# Self-Study: A Nanobody Against a TonB C-Terminal Domain

## The chemical problem

This site asks a binder to satisfy two kinds of chemistry at once. Greasy loop side chains need to be covered, while positively charged groups and exposed strand backbone need polar partners. The target is the TonB C-terminal domain-containing protein from Flavipsychrobacter stenotrophus; domains of this family typically help carry energy to transporters in the bacterial outer membrane. The binder is a nanobody, a single antibody domain that reads its target mainly through three loops, CDR1, CDR2 and CDR3.

Target sequence: MKYLFLVATLTISSVASAQTTPPGGVSITQAGPKSPDSNGKTVYSFVEEMPGPSVDILEFLAKNIVYPDSARRRNIQGRVAIQFVVNEDGSLSDFKVVRGLGYGCDQEAIRVLKSMPLWKQAKQNGKAVKVLYTQPITFKLQ

Starting binder sequence: QVQLVESGGGLVQAGGSLRLSCAASGSVDLLYFTGWYRQAPGKQRELVAAIDFDGDIYYADSVKGRFTLSRDNAKNTVYLQMNSLKPEDTAVYYCNVRSQLPYWGQGTQVTVSS

Structure prediction before any mutation:
Amino acid sequence: MKYLFLVATLTISSVASAQTTPPGGVSITQAGPKSPDSNGKTVYSFVEEMPGPSVDILEFLAKNIVYPDSARRRNIQGRVAIQFVVNEDGSLSDFKVVRGLGYGCDQEAIRVLKSMPLWKQAKQNGKAVKVLYTQPITFKLQ
Amino acid sequence: QVQLVESGGGLVQAGGSLRLSCAASGSVDLLYFTGWYRQAPGKQRELVAAIDFDGDIYYADSVKGRFTLSRDNAKNTVYLQMNSLKPEDTAVYYCNVRSQLPYWGQGTQVTVSS
């Protein structure tokens, strides 16, 4: 029995990782409504199956962001945070700038998000639902 | 190079207390969504407690009044204070920090003996 504890201890080590999927792969049975969307539909904050990009979002942003001239000239860098609804079909709507950078970056962040393929659907009890999502987007000059 | 360092788990008798910590390093921002999930053997993972971007705090009904979520932005650390622990709280506890990506910790074992 001592060897089972040693194996478990080694697998529980505190090394942080860039994992983007939950360990163990099982769904969570928690949901909490936020506010209705613009059409009065219920939007959740967190659900069993979380929504997410269907593509590598960091690669997509690097490839598709058009750095605004005003921001480039002024060496403006930082993070813009955009809040939006991920709809049942994976489309994004109800965009709000919750942490801005200005100089055109905020508008560009929304434009690039709108250009993404449909996101992976959020699900609760096997049913597609709306989820409120906040995405930071980094503007960095090369 | 995002790192999440979970600590504070262990073995404790029923009625006892533990404090879980999740320290984020690198350019991880705790503002957007930070929380704790748990998974007992043979059960689905459940959300235990979380704080979202709006500052709303959620607790699972099974832990309300016993667990307290807090955040120390200066230390880039989120805490789960767990009081009045029960055998039913036995699980692996996972830190989740949603920033540019939804980062997950490796998990820390909490075992509550009767």
């Amino acid at each position: 029995m001592k060897y089972l504890f040693l194996v478990a201890t080694l697998t529980i080590s505190s090394v942080a990782s860039a994992q983007t999927t939950p360990p163990g792969g099982v769904s969570i049975t928690q949901a909490g409504p936020k506010s209705p969307d613009s059409n009065g539909k219920t939007v959740y904050s967190f659900v069993e199956e979380m929504p997410g990009p269907s593509v590598d979002i960091l690669e997509f942003l690097a490839k598709n962001i058009v750095y605004p001239d005003s921001a480039r000239r002024r060496n403006i860098q930082g993070r813009v945070a955009i809040q939006f609804v991920v709809n049942e079909d994976g489309s994004l709507s109800d965009f709000k700038v919750v942490r801005g950078l200005g100089y055109g970056c905020d508008q560009e962040a929304i434009r690039v998000l709108k250009s993404m393929p449909l996101w992976k659907q959020a699900k609760q009890n096997g049913k597609a639902v709306k989820v409120l999502y906040t995405q930071p987007i980094t503007f960095k000059l090369q | 190079q995002v790192q999440l360092v979970e600590s504070g788990g262990g073995l404790v008798q029923a009625g006892g207390s533990l404090r879980l910590s999740c320290a984020a390093s690198g350019s991880v921002d705790l503002l957007y969504f930070t929380g704790w999930y748990r998974q007992a053997p043979g059960k689905q993972r459940e959300l235990v407690a979380a704080i979202d971007f709006d500052g709303d705090i959620y607790y699972a009904d099974s832990v309300k009044g016993r667990f307290t979520l807090s955040r120390d932005n200066a230390k880039n650390t989120v805490y789960l204070q767990m009081n009045s622990l029960k055998p039913e709280d036995t699980a692996v506890y996972y830190c989740n920090v949603r920033s540019q990506l939804p980062y997950w910790g490796q998990g820390t074992q909490v075992t509550v003996s009767s």

Residues are numbered sequentially along each chain. On the target, F46 and M50 supply greasy loop surface, K34, R79 and R99 carry positive charge, and the stretch from T134 to T138 offers a strand. Every structure and outcome below is calculated; no experiment stands behind them.

Each mutant is compared with the incumbent, the best design so far, and replaces it only if it is predicted to do better. Try to guess each result before reading on.

## Y32D with Y103N

What happens when CDR1 tyrosine Y32 becomes aspartate and CDR3 tyrosine Y103 becomes asparagine?

Prediction: the mutant ranks worse, and the incumbent stays. Binder Y32 lies against target A81, T134 and P136 and hydrogen-bonds to R99. D32 keeps only T134, now with a hydrogen bond to its backbone. Y103 rests on target A18, a contact N103 loses, and the whole pose differs. Losing the aromatic ring at 32 probably hurts, but the two mutations cannot be separated.

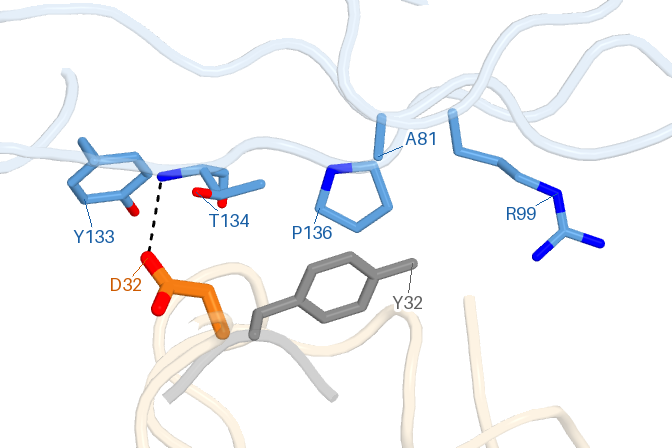
Close-up of Y32D with target residues A81, R99, Y133, T134 and P136 (old side chain gray, new one orange, target blue). Throughout, dashed lines are the polar contacts of just the one model drawn; the text follows the consensus of the predictions, so the two can differ.

## R98Y with P102M

Both positions are in CDR3. How does the binder respond when R98 becomes tyrosine and P102 becomes methionine?

Prediction: computed binding goes down by a large margin, so neither mutation is kept. In the incumbent, R98 sits against target M50, while P102 only grazes Q19 and T20. The model cannot place either new side chain with confidence. One plausible factor is the loss of arginine's positive charge, though P102M may share the blame.

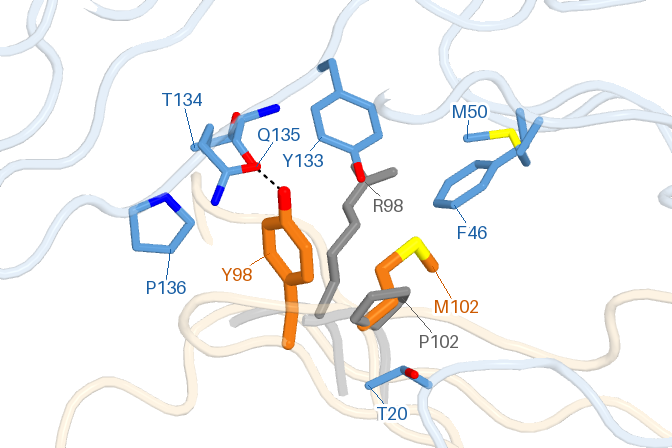
Close-up of R98Y and P102M, with target residues including F46, M50, Y133 and P136.

## F53L

F53 is in CDR2. Can leucine, also greasy but smaller and not aromatic, stand in for it?

Prediction: the mutant scores far below the incumbent, which is retained. F53 covers target V98 and T134; L53 reaches only V98. New contacts appear nearby, from binder D29 to target R79 and from binder L30 to R99, but they do not make up the difference. The likely reason is that leucine lacks the broad, flat ring.

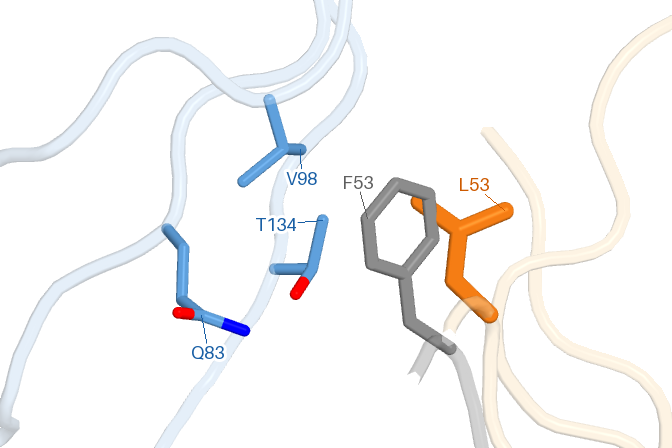
Close-up of F53L with target residues Q83, V98 and T134.

## F53I

The same CDR2 position now receives isoleucine, whose side chain branches closer to the backbone. Does that shape do the job?

Prediction: worse than the incumbent, so F53 remains. I53 keeps target V98 and adds R99, yet it too loses T134. Elsewhere, binder Y32 gives up its contact with T134 and Q100 its contact with R79. As with leucine, the missing aromatic ring is a reasonable explanation.

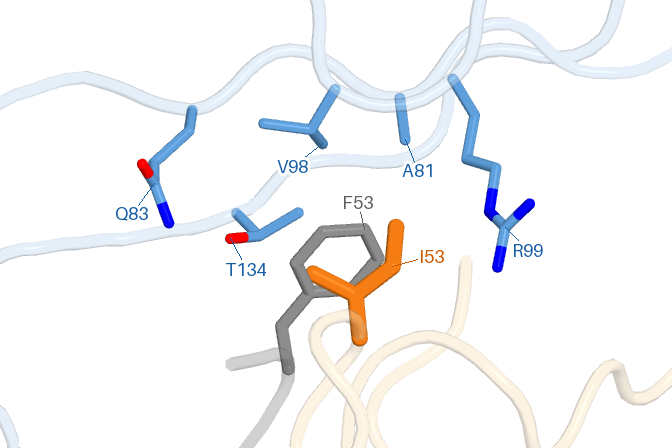
Close-up of F53I with target residues A81, Q83, V98, R99 and T134.

## R98E

What if R98 in CDR3 swaps its positive charge for a negative one?

Prediction: the modelled interaction gets much weaker, and the mutation is dropped. R98 rests against target M50, whereas E98 has no reliable placement. Reversing the charge is the obvious suspect, although that one greasy contact does not show which target group objects.

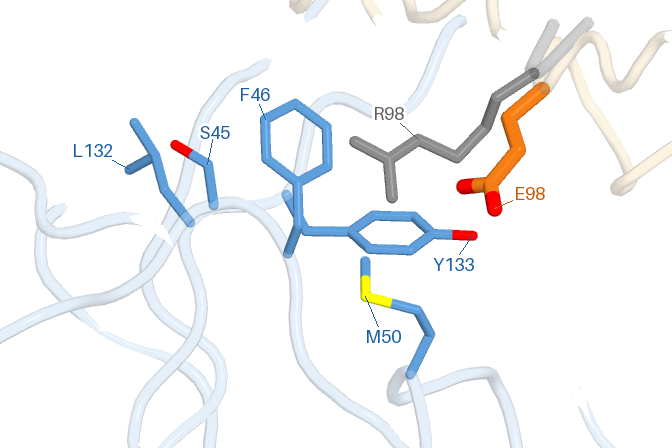
Close-up of R98E with target residues S45, F46, M50, L132 and Y133.

## F53L with Y103I

Here leucine at CDR2 position 53 comes with isoleucine at CDR3 position 103. What does the pair do?

Prediction: this mutant ranks far worse, leaving the incumbent in place. L53 again keeps target V98 and loses T134, and I103 no longer holds A18. The pose shifts, and binder Q100 trades R79 for I137 and a hydrogen bond to the backbone of T138. Since F53L alone is also far worse, the smaller side chain probably accounts for much of the loss; Y103I at least does not rescue it.

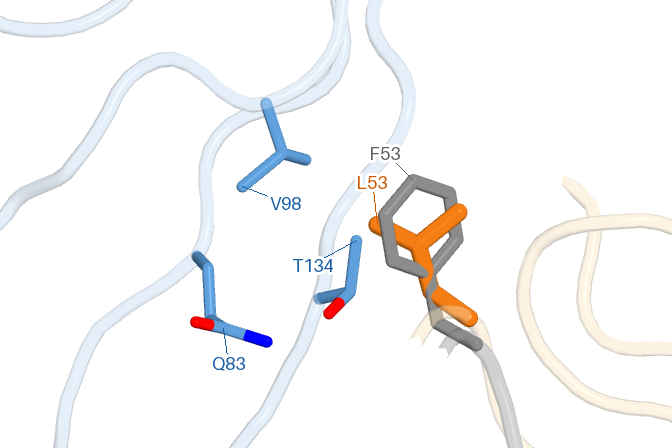
Close-up of F53L, from the mutant that also carries Y103I, with target residues Q83, V98 and T134.

## D29V

D29 is an acid in CDR1. What follows when uncharged valine replaces it?

Prediction: computed binding goes down, and D29 is kept. The aspartate forms a salt bridge with target R99; V29 merely brushes R79. Binder Q44 gains target S27, while Q100 loses R79. Valine cannot pair with a positive charge, which plausibly explains the drop.

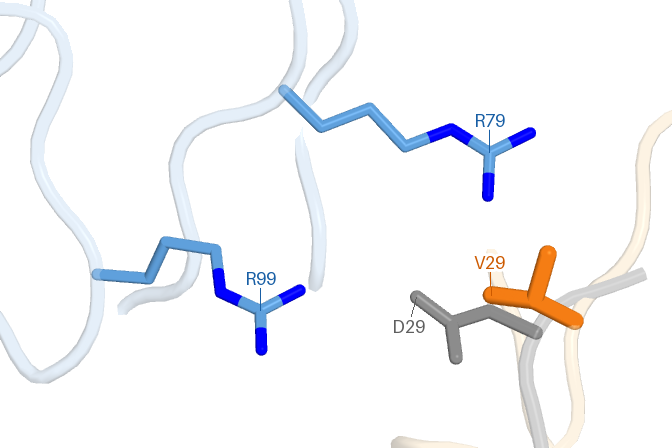
Close-up of D29V with target residues R79 and R99.

## F33L with Y103S

Next, CDR1 phenylalanine F33 becomes leucine and CDR3 tyrosine Y103 becomes serine. Where does this mutant land?

Prediction: it scores below the incumbent, and both mutations are set aside. F33 lies on target F46, and Y103 on A18; neither replacement holds a lasting contact. The pose moves, with binder E46 gaining V26 and Q100 losing R79. Two aromatic rings disappear together, a likely cost that cannot be divided between them.

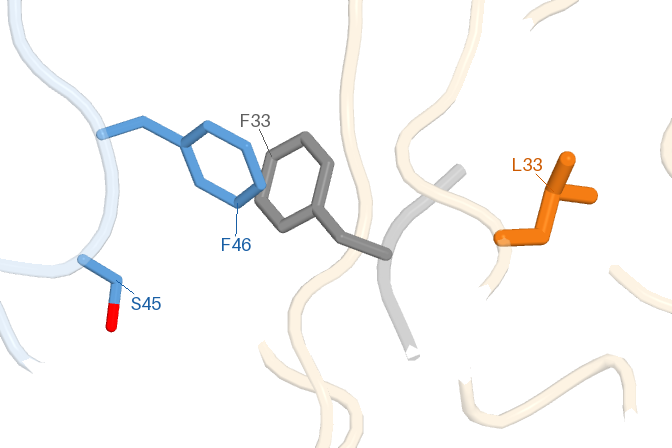
Close-up of F33L with target residues S45 and F46.

## D54L

D54 is an acid in CDR2. Does greasy leucine suit this spot?

Prediction: the mutant ranks far worse, so the incumbent is unchanged. D54 makes only light contact with target Q83 and L132, and L54 cannot be placed with confidence. Those contacts alone do not explain so large a fall. Loss of the negative charge is a possible cause, no more.

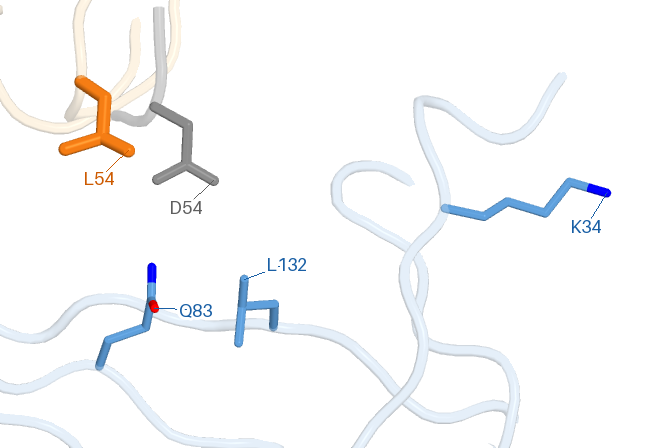
Close-up of D54L with target residues K34, Q83 and L132.

## S27Q with Q100N

CDR1 serine S27 becomes the longer glutamine, while CDR3 glutamine Q100 becomes the shorter asparagine. What is the combined effect?

Prediction: the modelled interaction becomes far weaker, and neither mutation survives. Q100 is well connected: it touches target L58 and R79, its backbone hydrogen-bonds to Q135, and its side chain hydrogen-bonds to T138. S27 only skims R79. Neither new side chain gets a trustworthy position. Asparagine may be too short to replace glutamine, but S27Q could contribute.

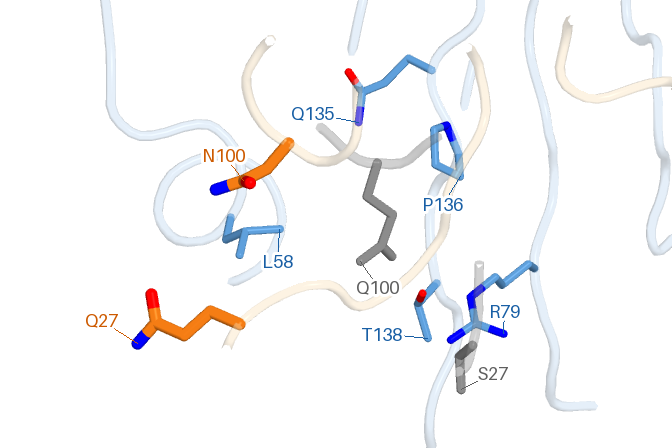
Close-up of Q100N and S27Q with target residues L58, R79, Q135, P136 and T138.

## Y58F

At CDR2 position 58, tyrosine becomes phenylalanine, losing one hydroxyl and keeping the ring. Does that matter?

Prediction: this mutant ranks better and becomes the new incumbent. Y58 hardly meets target G32 and P33, whereas F58 settles against Q30 and F46. Binder D52 also gains a hydrogen bond to S45, while Q100 loses R79. A less polar ring plausibly suits the greasy face of F46.

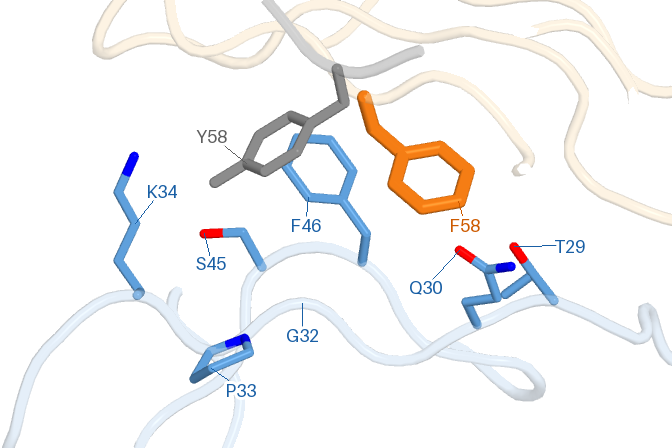
Close-up of Y58F, with target residues including Q30, G32, P33, S45 and F46.

## D52N with L101N

Starting from the F58 design, D52 in CDR2 and L101 in CDR3 both become asparagine. What do one lost charge and one lost greasy side chain do?

Prediction: computed binding goes up, and both mutations are carried forward. D52 gives up its salt bridge with target K34 and its hydrogen bond to S45, but N52 still lies on F46. L101 leaves T20 and L58; N101 instead hydrogen-bonds to target D56 and to the backbone of I57. Around them, binder D29 switches its salt bridge from R99 to R79, F33 gains M50, and R98 gains a hydrogen bond to the backbone of P51. Asparagine's polarity fits the new bonds at 101, but the gain belongs to the pair.

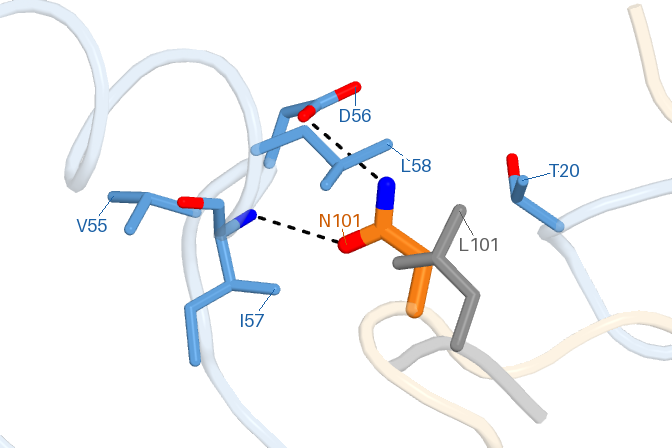
Close-up of L101N with target residues T20, V55, D56, I57 and L58.

## N101G

Glycine now replaces the new asparagine at CDR3 position 101, removing the side chain altogether. How much does the design depend on it?

Prediction: the mutant ranks level with the incumbent, which therefore stays. N101's hydrogen bonds to target D56 and I57 vanish, leaving G101 with faint contact to I57 and L58. The pose shifts: binder Q100 gains L61 and T138, while binder D54 and D56 lose their salt bridges with target K34. Gains and losses may offset each other; either way, N101's bonds do not look essential.

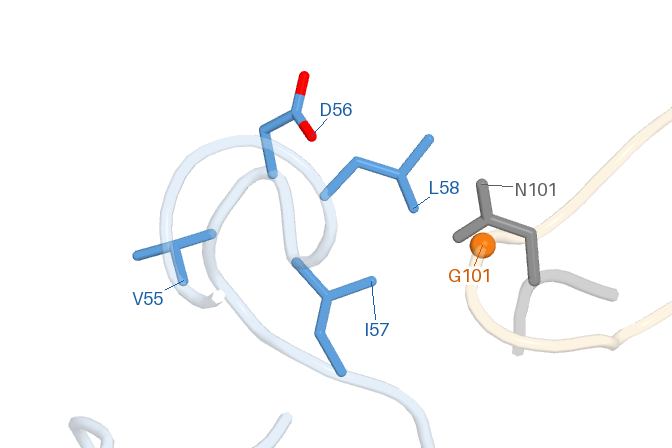
Close-up of N101G with target residues V55, D56, I57 and L58.

## Y32T

CDR1 position 32 is tested again, this time by itself. Can threonine, small but still carrying a hydroxyl, replace tyrosine?

Prediction: it falls far below the incumbent, and Y32 remains. T32 still meets target T134 and P136 but loses the hydrogen bond to R99. The pose shifts, costing binder F33 its contact with M50, R98 its contact with Y133, and N101 its bond to D56. Threonine is probably too small to do tyrosine's work.

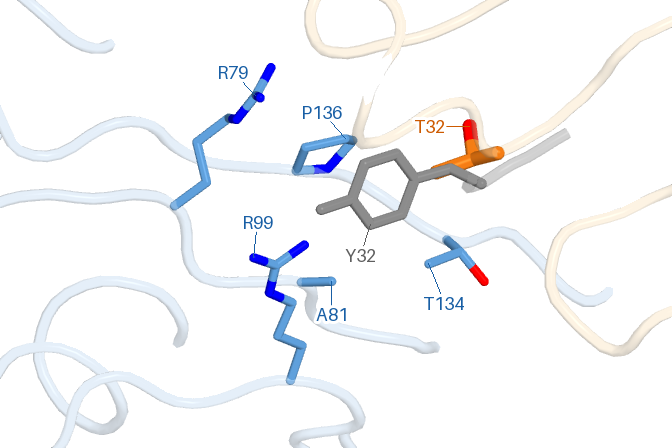
Close-up of Y32T with target residues R79, A81, R99, T134 and P136.

## F58Y

Finally, CDR2 position 58 goes back to tyrosine in the improved background. Does the hydroxyl matter here?

Prediction: no real change in rank, so F58 is kept. F58 lies against target T29, Q30 and F46; Y58 holds F46 and picks up A31. The pose shifts, and binder D54 loses its salt bridge with K34. Both residues offer an aromatic ring to F46, which may be why they come out even.

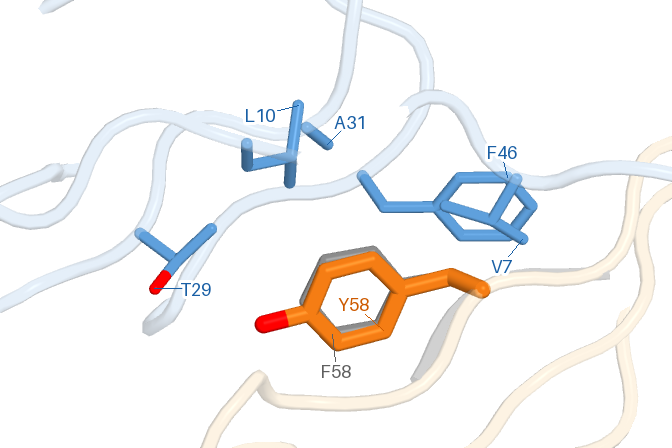
Close-up of F58Y, the old binder laid onto the new pose, with target residues V7, L10, T29, A31 and F46.

## The overall best

The best design carries D52N, Y58F and L101N, and it is predicted to rank far better than the start.

Final binder sequence: QVQLVESGGGLVQAGGSLRLSCAASGSVDLLYFTGWYRQAPGKQRELVAAINFDGDIFYADSVKGRFTLSRDNAKNTVYLQMNSLKPEDTAVYYCNVRSQNPYWGQGTQVTVSS

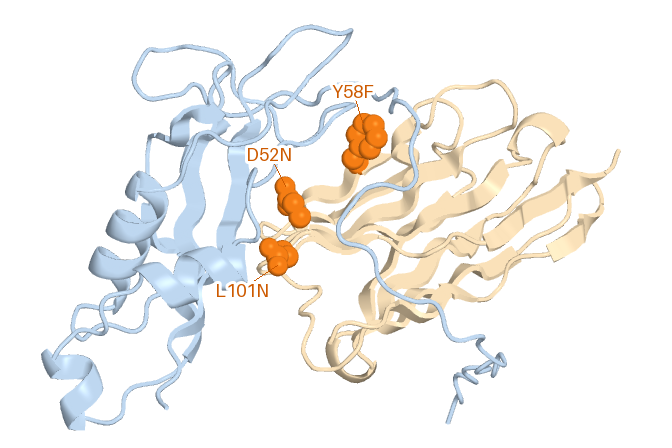
The whole final complex, target pale blue and binder pale orange, with the side chains that differ from the start as orange spheres.

## What this target wants from a binder

The predictions favor aromatic side chains where the binder meets the strands and the greasy loop. At 53, phenylalanine outranks both leucine and isoleucine. At 32, tyrosine is preferred: threonine alone is far worse, and aspartate also fails, though alongside another mutation. F33 probably helps by covering F46 and M50, but its only test also changed Y103. Position 103 is never tested alone, so its value stays open.

Charge matters too. An acid at 29 can pair with target R99 or R79, and valine there is worse. An acid at 54 is favored over leucine, yet its salt bridge with K34 can disappear without a change in rank, so that bridge is not the whole story. At 98, keep arginine: glutamate is far worse, as is tyrosine when paired with P102M. Glutamine at 100 appears valuable for its polar contacts with the strand, with the caveat that Q100N was tried only with S27Q.

Other positions are more forgiving. An aromatic ring suits 58; phenylalanine beats tyrosine in the starting background but only matches it later. Asparagine and glycine are equivalent at 101, and the benefit of D52N with L101N remains a joint one. Above all, the predictions advise against trimming the rings at 32 and 53, or removing the charges at 29, 54 and 98.